# Variants of a minibinder against a Psychrobacter glutaredoxin-like domain

The target is the glutaredoxin-like domain (DUF836) from Psychrobacter.

Target sequence: MTDITTTRQLIMQQAQLKLDSDNAEKTWFLLGTVGCHLCDEAENTLRLFSSVTATAIEKVDIADFDEDFMMQFATIIPVVLTPTQQINHPFSVVDLMAWQ

Starting binder sequence: SLILAVLNGLAAARSLLDNATDATKETVGITVVQMARTIENNAKEVKRRGEEGGDGPEALKFYEEIRKEVRELLLRAIKLILKARQ

The two are predicted to dock like this:
Amino acid sequence: MTDITTTRQLIMQQAQLKLDSDNAEKTWFLLGTVGCHLCDEAENTLRLFSSVTATAIEKVDIADFDEDFMMQFATIIPVVLTPTQQINHPFSVVDLMAWQ
Amino acid sequence: SLILAVLNGLAAARSLLDNATDATKETVGITVVQMARTIENNAKEVKRRGEEGGDGPEALKFYEEIRKEVRELLLRAIKLILKARQ
Repeated sequence: MTDITTTRQLIMQQAQLKLDSDNAEKTWFLLGTVGCHLCDEAENTLRLFSSVTATAIEKVDIADFDEDFMMQFATIIPVVLTPTQQINHPFSVVDLMAWQ
Repeated sequence: SLILAVLNGLAAARSLLDNATDATKETVGITVVQMARTIENNAKEVKRRGEEGGDGPEALKFYEEIRKEVRELLLRAIKLILKARQ
């Protein structure tokens, strides 16, 4: 089993994010992959949310990770990982505001 | 044997992917993701047994080869799922 804290740590290590410590812990990750139409729609929604809230957003391609990571998310992308919550598709800006 | 289970699992997953239709592609994709998990777990166990039995380098080589195959299955499976959900 992989909890959100462990998953977020793997993402930060893999992406080699060079954020200050405050921003790293506050970044919302959008998990998806290339060729995912729903992921593109989710990105638009998330960027609108970000424009209002100034929340830092980073895209994550699950294909950049090992097989266990890919299998965890393969059937449920797009997925948003906040510092404390996993938010699965479908979601709206209103849904995202609730987890702010 | 466990090695045969791994190889048969790969063949079965490939067959499902090769024969997927527009009507079945989402179900096939999801099923292959589930099969990939089982194949990966069995391959990990082959590796573990080889390490205990003094065949560590051969077991690692087998495992790494299987991981490449599992990755290809996952990429194909994900593509089918995403196309079904367009």

Every structure here is computed and every effect is judged by a prediction model's score for the interface, with nothing measured in the lab.

## Around the target's Glu67, Asp68 and Met71

The first variant, L74H, changes a leucine on binder helix 3 that lies against the target's Glu67, Met70 and Met71. It is predicted to bind far worse than the starting design, which remains the parent sequence, the one on which new variants are built. The model cannot place this binder reliably, probably because a rigid, polar ring fits poorly against the methionines.

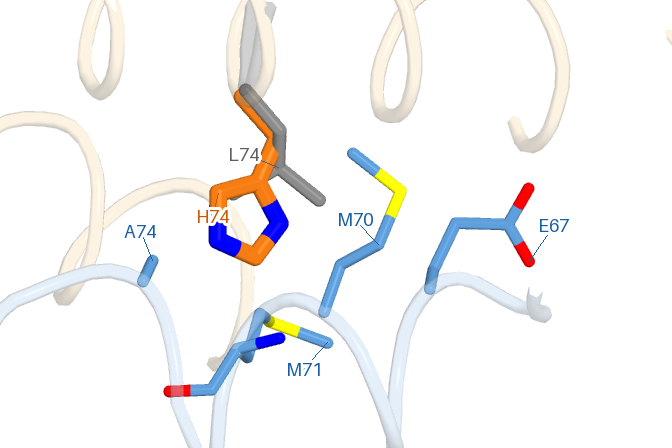
L74H overlaid on the parent's pose near Glu67, Met70, Met71 and Ala74, with the old side chain gray, the new one orange and target residues blue. Each close-up shows one of several predicted models, with close polar atoms joined by dashes; the text goes by what most predictions agree on, which may be fewer bonds.

On binder helix 2, K44H replaces a lysine that forms a salt bridge with the target's Asp68. The score hardly moves, and the parent sequence keeps its lysine. His44 finds no lasting partner and binder Ile81 loses touch with target Thr75, so neither contact seems essential.

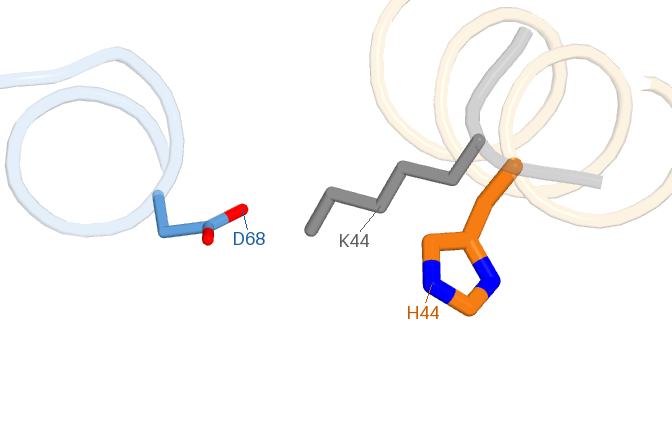
K44H beside the target's Asp68.

A turn away, E40Q changes a glutamate that rests on the target's Met71, close to the acidic Glu67 and Asp68. This variant is far superior by the score and becomes the parent sequence. Gln40 stays on Met71 and hydrogen-bonds to Asp68, while binder Arg71 gains a salt bridge to Glu67. The likely explanation is that an amide preserves the side chain's shape while removing the repulsion between negative charges.

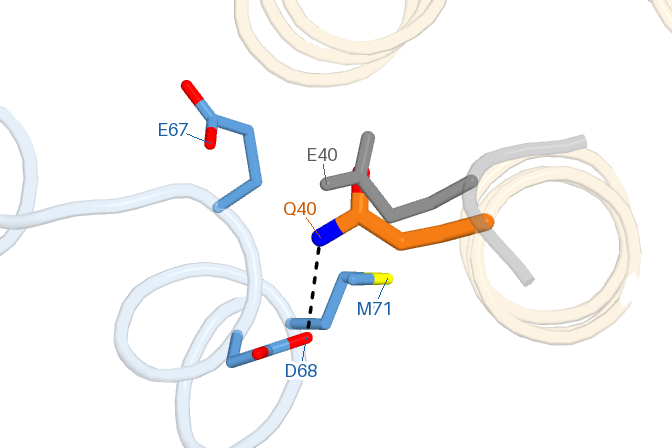
E40Q with the target's Glu67, Asp68 and Met71.

## Helix 3 opposite the target's Ala74 and Cys36

I78H puts histidine in place of a helix 3 isoleucine that sits against the target's Ala74. Predicted binding is far worse, and the mutation is dropped. No trustworthy pose emerges, but the nonpolar surface around Ala74 plausibly suits an aliphatic side chain better than a polar ring.

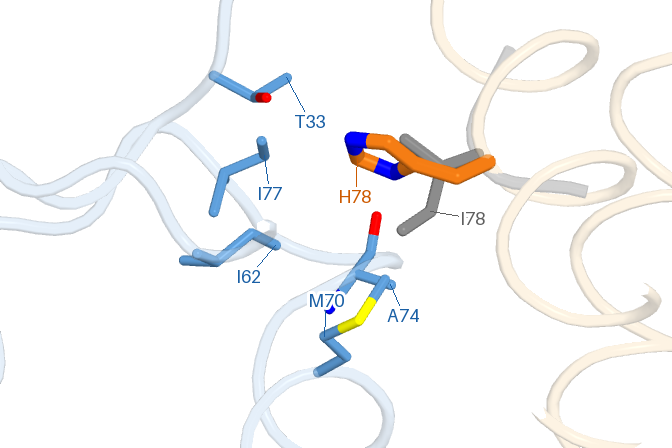
I78H among the target's Thr33, Ile62, Met70, Ala74 and Ile77.

One turn along, L82F enlarges a leucine in contact with the target's Cys36 and Ile77. By the score, the result is far inferior to the parent sequence. Phe82 still meets Cys36 but trades Ile77 for target Thr33, which suggests that the ring is too bulky to settle where leucine does.

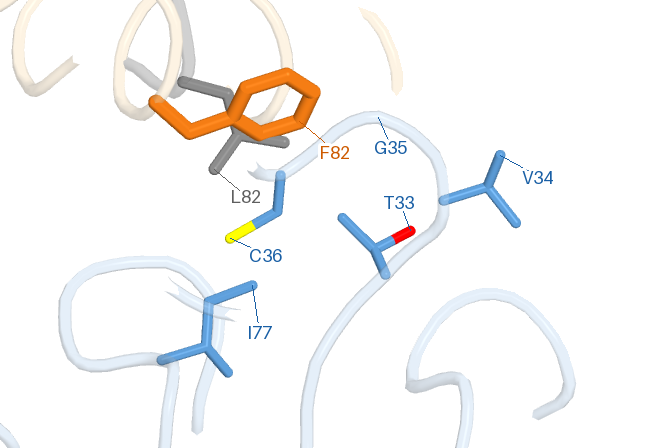
L82F near the target's Thr33, Cys36 and Ile77.

L82R swaps the same leucine, against target Cys36 and Ile77, for a long, positively charged side chain. The variant is expected to bind far worse, so leucine stays. With the binder's placement uncertain there are no contacts to read, and either length or charge could be responsible.

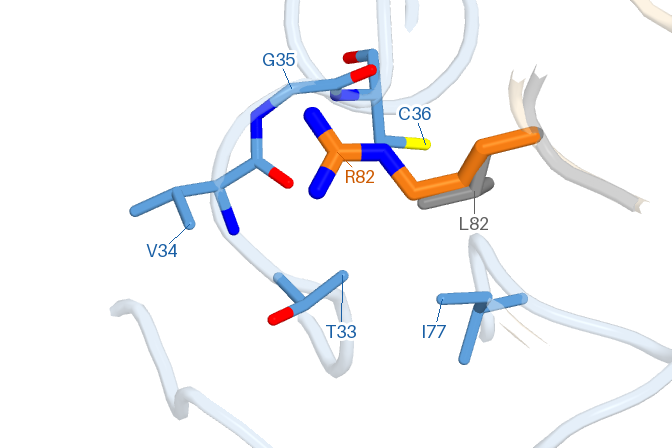
L82R overlaid on the parent's pose beside the target's Cys36 and Ile77.

## Along the target from Ala63 to Thr75

Back on helix 2, I30N alters an isoleucine that only grazes the target's Thr75. It is predicted to bind worse and is not kept. Asn30 brushes Thr75 just as lightly, so the contacts do not explain the loss. Asparagine's weak tendency to form helices may contribute.

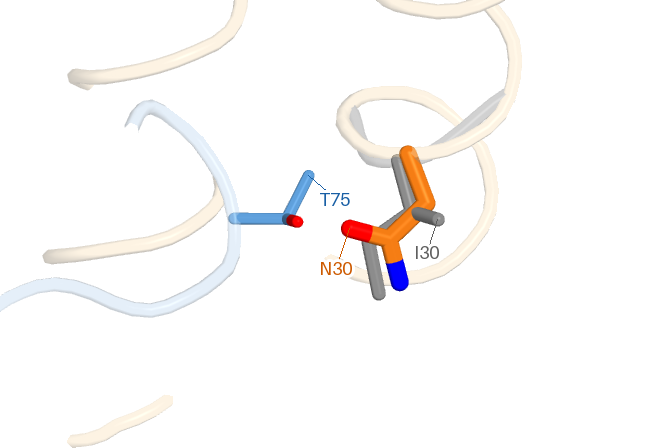
I30N next to the target's Thr75.

L75F introduces a ring at a helix 3 leucine that leans on the target's Met70. The score cannot separate it from the parent sequence, which stays as it is. Phe75 leans on Met70 too, so this position apparently has room for a larger hydrophobic group without profiting from it.

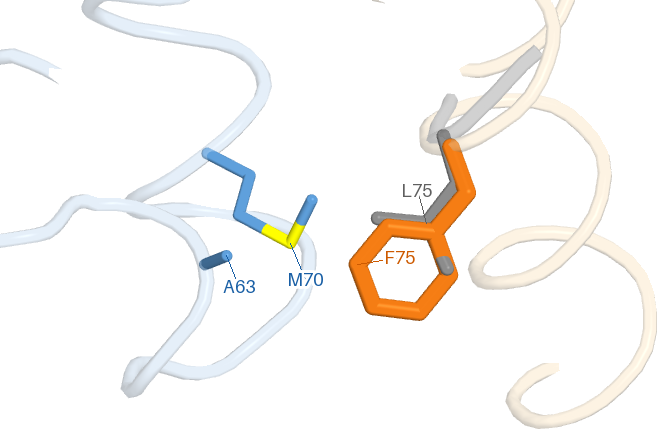
L75F with the target's Ala63 and Met70.

R71V removes a helix 3 arginine that hydrogen-bonds to the target backbone at Ala63 and Phe65 and lies along Glu67, forming a salt bridge with it. The variant is far inferior by the score and is set aside. The binder adopts a different pose, with Val71 against target Thr33 and Val34. Valine offers neither the charge nor the side-chain hydrogen bonds that presumably help fix the parent's orientation.

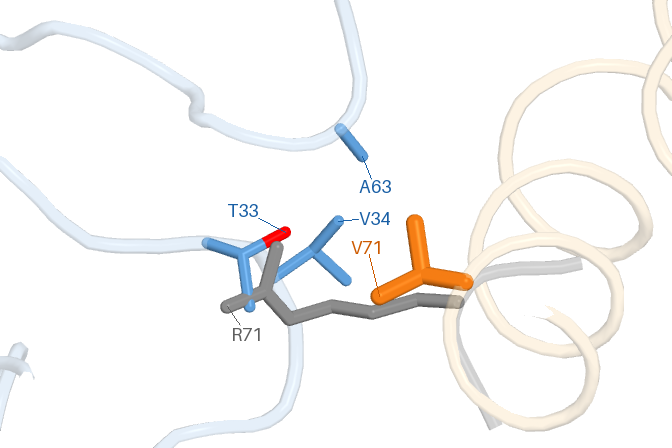
R71V with the parent binder overlaid on the new pose, showing the target's Thr33, Val34 and Ala63.

In V33E, glutamate replaces a helix 2 valine nestled against the target's Ala74 and Thr75. The prediction is for far worse binding, and valine is retained. The model settles on no convincing complex, perhaps because a larger, charged group would have to shed water to enter this close contact.

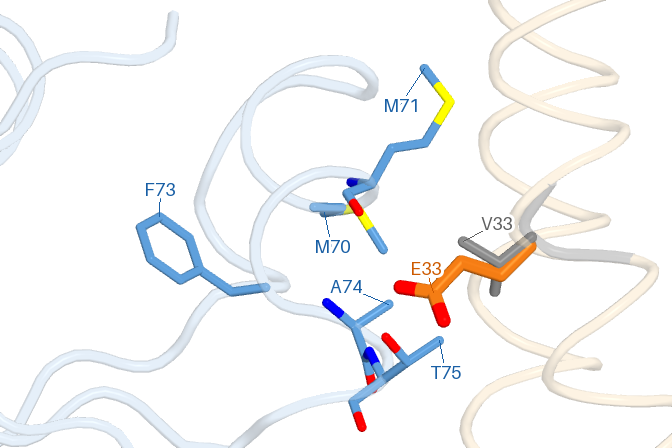
V33E overlaid on the parent's pose near the target's Met71, Ala74 and Thr75.

L74F returns to the binder leucine lying on target Glu67, Met70 and Met71, this time with a wholly nonpolar ring. It is predicted to bind far worse than the parent sequence. As with histidine, the pose is unreliable, which points to ring size or shape as a problem beyond polarity alone.

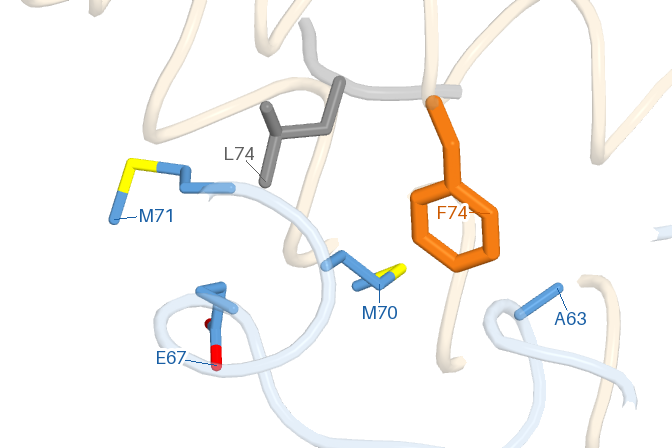
L74F among the target's Ala63, Glu67, Met70 and Met71.

## Beside the target's Cys36 loop

L82K places lysine where the binder's leucine touches target Cys36 and Ile77. The score rates it far inferior, and it is not carried forward. Like arginine, lysine yields no dependable pose, suggesting that long, positive side chains are unwelcome here.

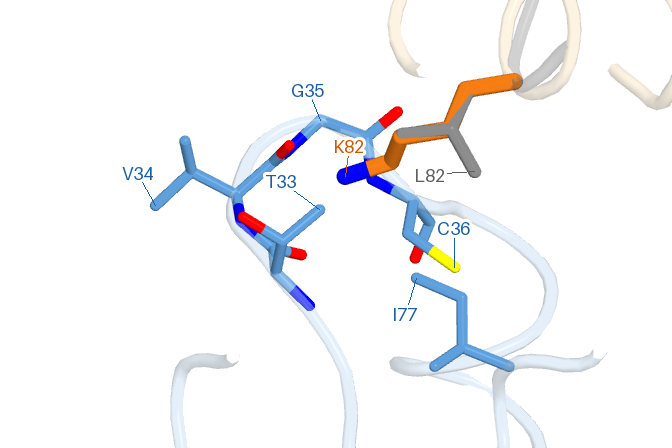
L82K overlaid on the parent's pose beside the target's Cys36 and Ile77.

L82D exchanges that leucine, on target Cys36 and Ile77, for a short, acidic residue. This variant is predicted to bind better and becomes the parent sequence, with E40Q retained. Asp82 touches target Cys36 and His37 and hydrogen-bonds to the backbone of His37 and Leu38. These last residues begin a helix, where free backbone NH groups and a partial positive charge probably welcome a carboxylate. That would also fit the results for lysine and arginine. Elsewhere, binder Arg85 and Gln86 now reach target Leu38, and target Glu67 gains contact with binder Gln40 while losing it with Leu74.

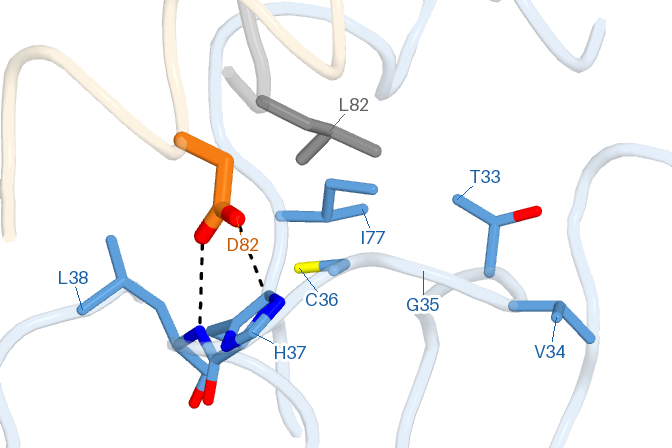
L82D with the target's Cys36, His37, Leu38 and Ile77.

## Across the target's methionines and nearby acids

L74V shortens the binder leucine, which now rests on target Met70 and Met71. Predicted binding is essentially unchanged, so the parent sequence keeps Leu74. Val74 holds both methionines, binder Val33 and Val70 pick up Met71, and binder Ile78 reaches target Thr33. The interface seems able to close around a smaller aliphatic residue more easily than it can open for a ring.

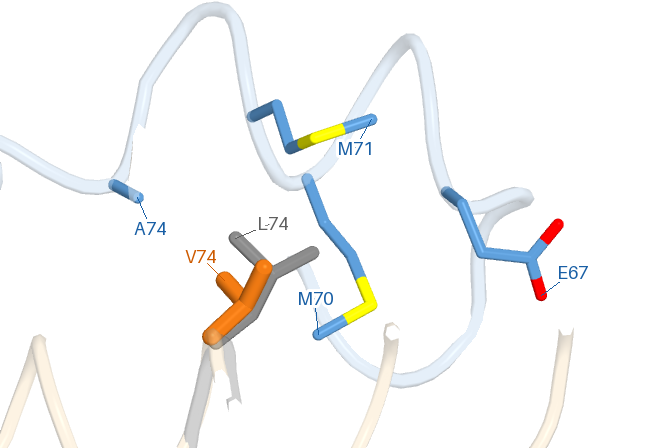
L74V among the target's Glu67, Met70, Met71 and Ala74.

R37D reverses the charge of a helix 2 arginine that lies against the target's Met71 and hydrogen-bonds to its backbone. It comes out about level by the score and is not adopted. Asp37 still touches Met71, but loses the hydrogen bond and brings a negative charge near target Asp68. The contacts do not explain why this costs so little.

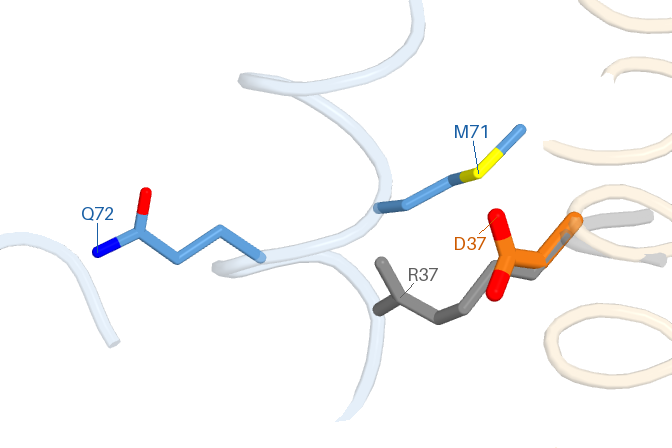
R37D beside the target's Met71 and Gln72.

With I78F, the binder isoleucine on target Ala74 becomes phenylalanine. This is expected to bind far worse than the parent sequence. Phe78 reaches target Ile62 and Met70 as well as Ala74, but binder Gln40 no longer lies against target Glu67, nor binder Gln86 against target Leu38. The ring may prop the surfaces apart, a reading consistent with the histidine result at this position.

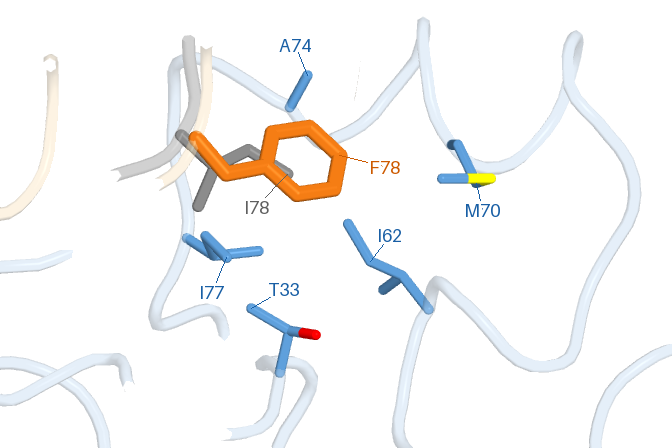
I78F among the target's Thr33, Ile62, Met70, Ala74 and Ile77.

R71D substitutes aspartate for the binder arginine that bonds to the target backbone at Ala63 and Phe65, pairs with Glu67 and now also touches Met70. By the score it is far inferior, and arginine stays. The binder cannot be placed with any certainty. Aspartate cannot donate those hydrogen bonds and would probably repel Glu67.

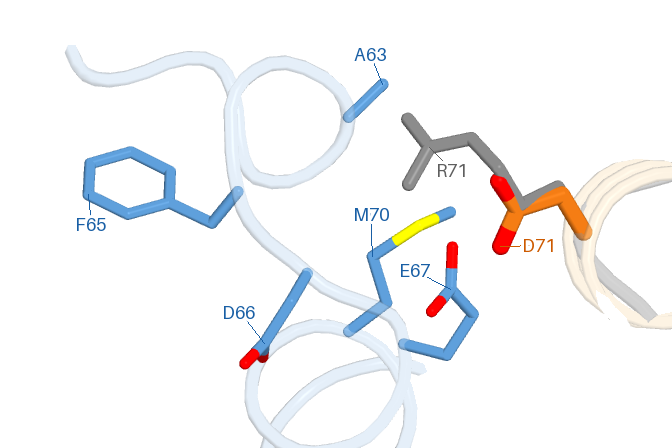
R71D overlaid on the parent's pose near the target's Ala63, Phe65, Glu67 and Met70.

K44R keeps the positive charge of the helix 2 lysine paired with target Asp68. It is predicted to bind about as well as the parent sequence, which is retained. Arg44 forms the same salt bridge, and together with the histidine variant this suggests an undemanding position.

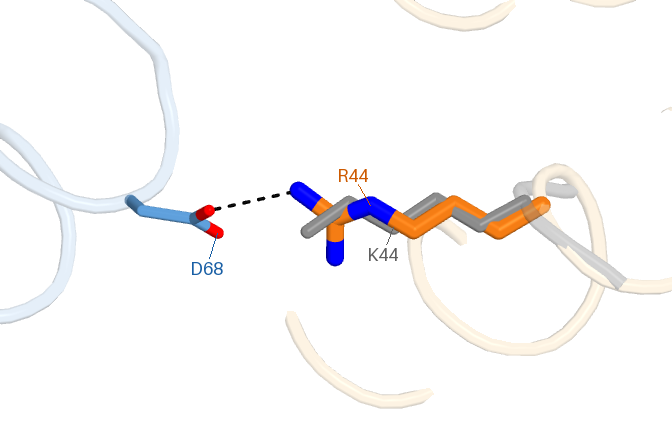
K44R beside the target's Asp68.

R71K makes the opposite exchange at the binder arginine that engages target Ala63, Phe65, Glu67 and Met70. The score shows no clear difference, leaving the parent sequence in place. Lys71 loses the bond to Phe65 but keeps the Ala63 backbone bond, the Glu67 salt bridge and the contact with Met70. Packing against Glu67 also shifts from binder Gln40 to Leu74. A long, positive hydrogen-bond donor appears to be sufficient, which neither valine nor aspartate supplies.

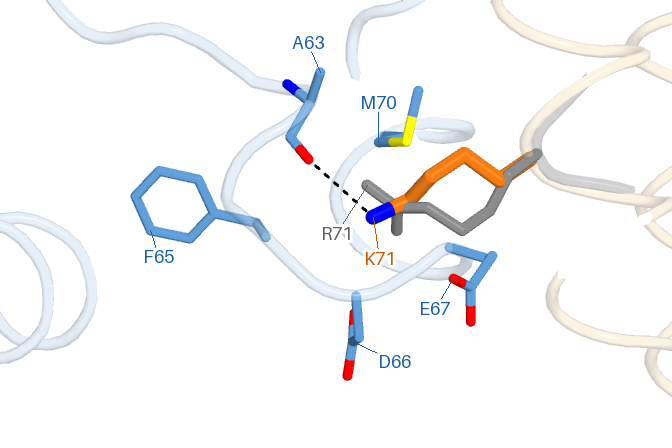
R71K with the target's Ala63, Phe65, Glu67 and Met70.

## The whole interface

The best design in the series is E40Q+L82D, predicted to bind far better than the starting design.

Its sequence: SLILAVLNGLAAARSLLDNATDATKETVGITVVQMARTIQNNAKEVKRRGEEGGDGPEALKFYEEIRKEVRELLLRAIKLIDKARQ

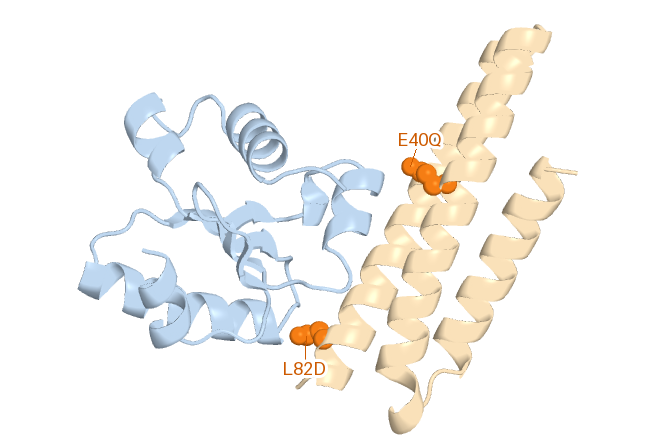
The whole final complex, with the target pale blue, the binder pale orange and the side chains of E40Q+L82D as orange spheres.

The predictions favor a compact, aliphatic center laid over the target's Met70, Met71, Ala74 and Thr75. On the binder, that means valine at position 33, leucine or valine at 74 and isoleucine at 78. Rings at 74 or 78 and glutamate at 33 are strongly disfavored, although position 75 accepts phenylalanine. Position 30 does better with isoleucine than with asparagine.

Around that center, the model prefers polar groups matched to their surroundings. Binder position 71 calls for arginine or lysine, to reach the target's Ala63 backbone and pair with Glu67. Binder position 40 does better as neutral glutamine than as glutamate beside target Glu67 and Asp68, and in the final model it hydrogen-bonds to Glu67. Binder position 82 favors aspartate against the target backbone at His37 and Leu38, while phenylalanine, lysine and arginine are best avoided there. Binder positions 37 and 44 tolerate the substitutions tried, so a hydrogen bond or salt bridge in a model does not always add much to predicted binding.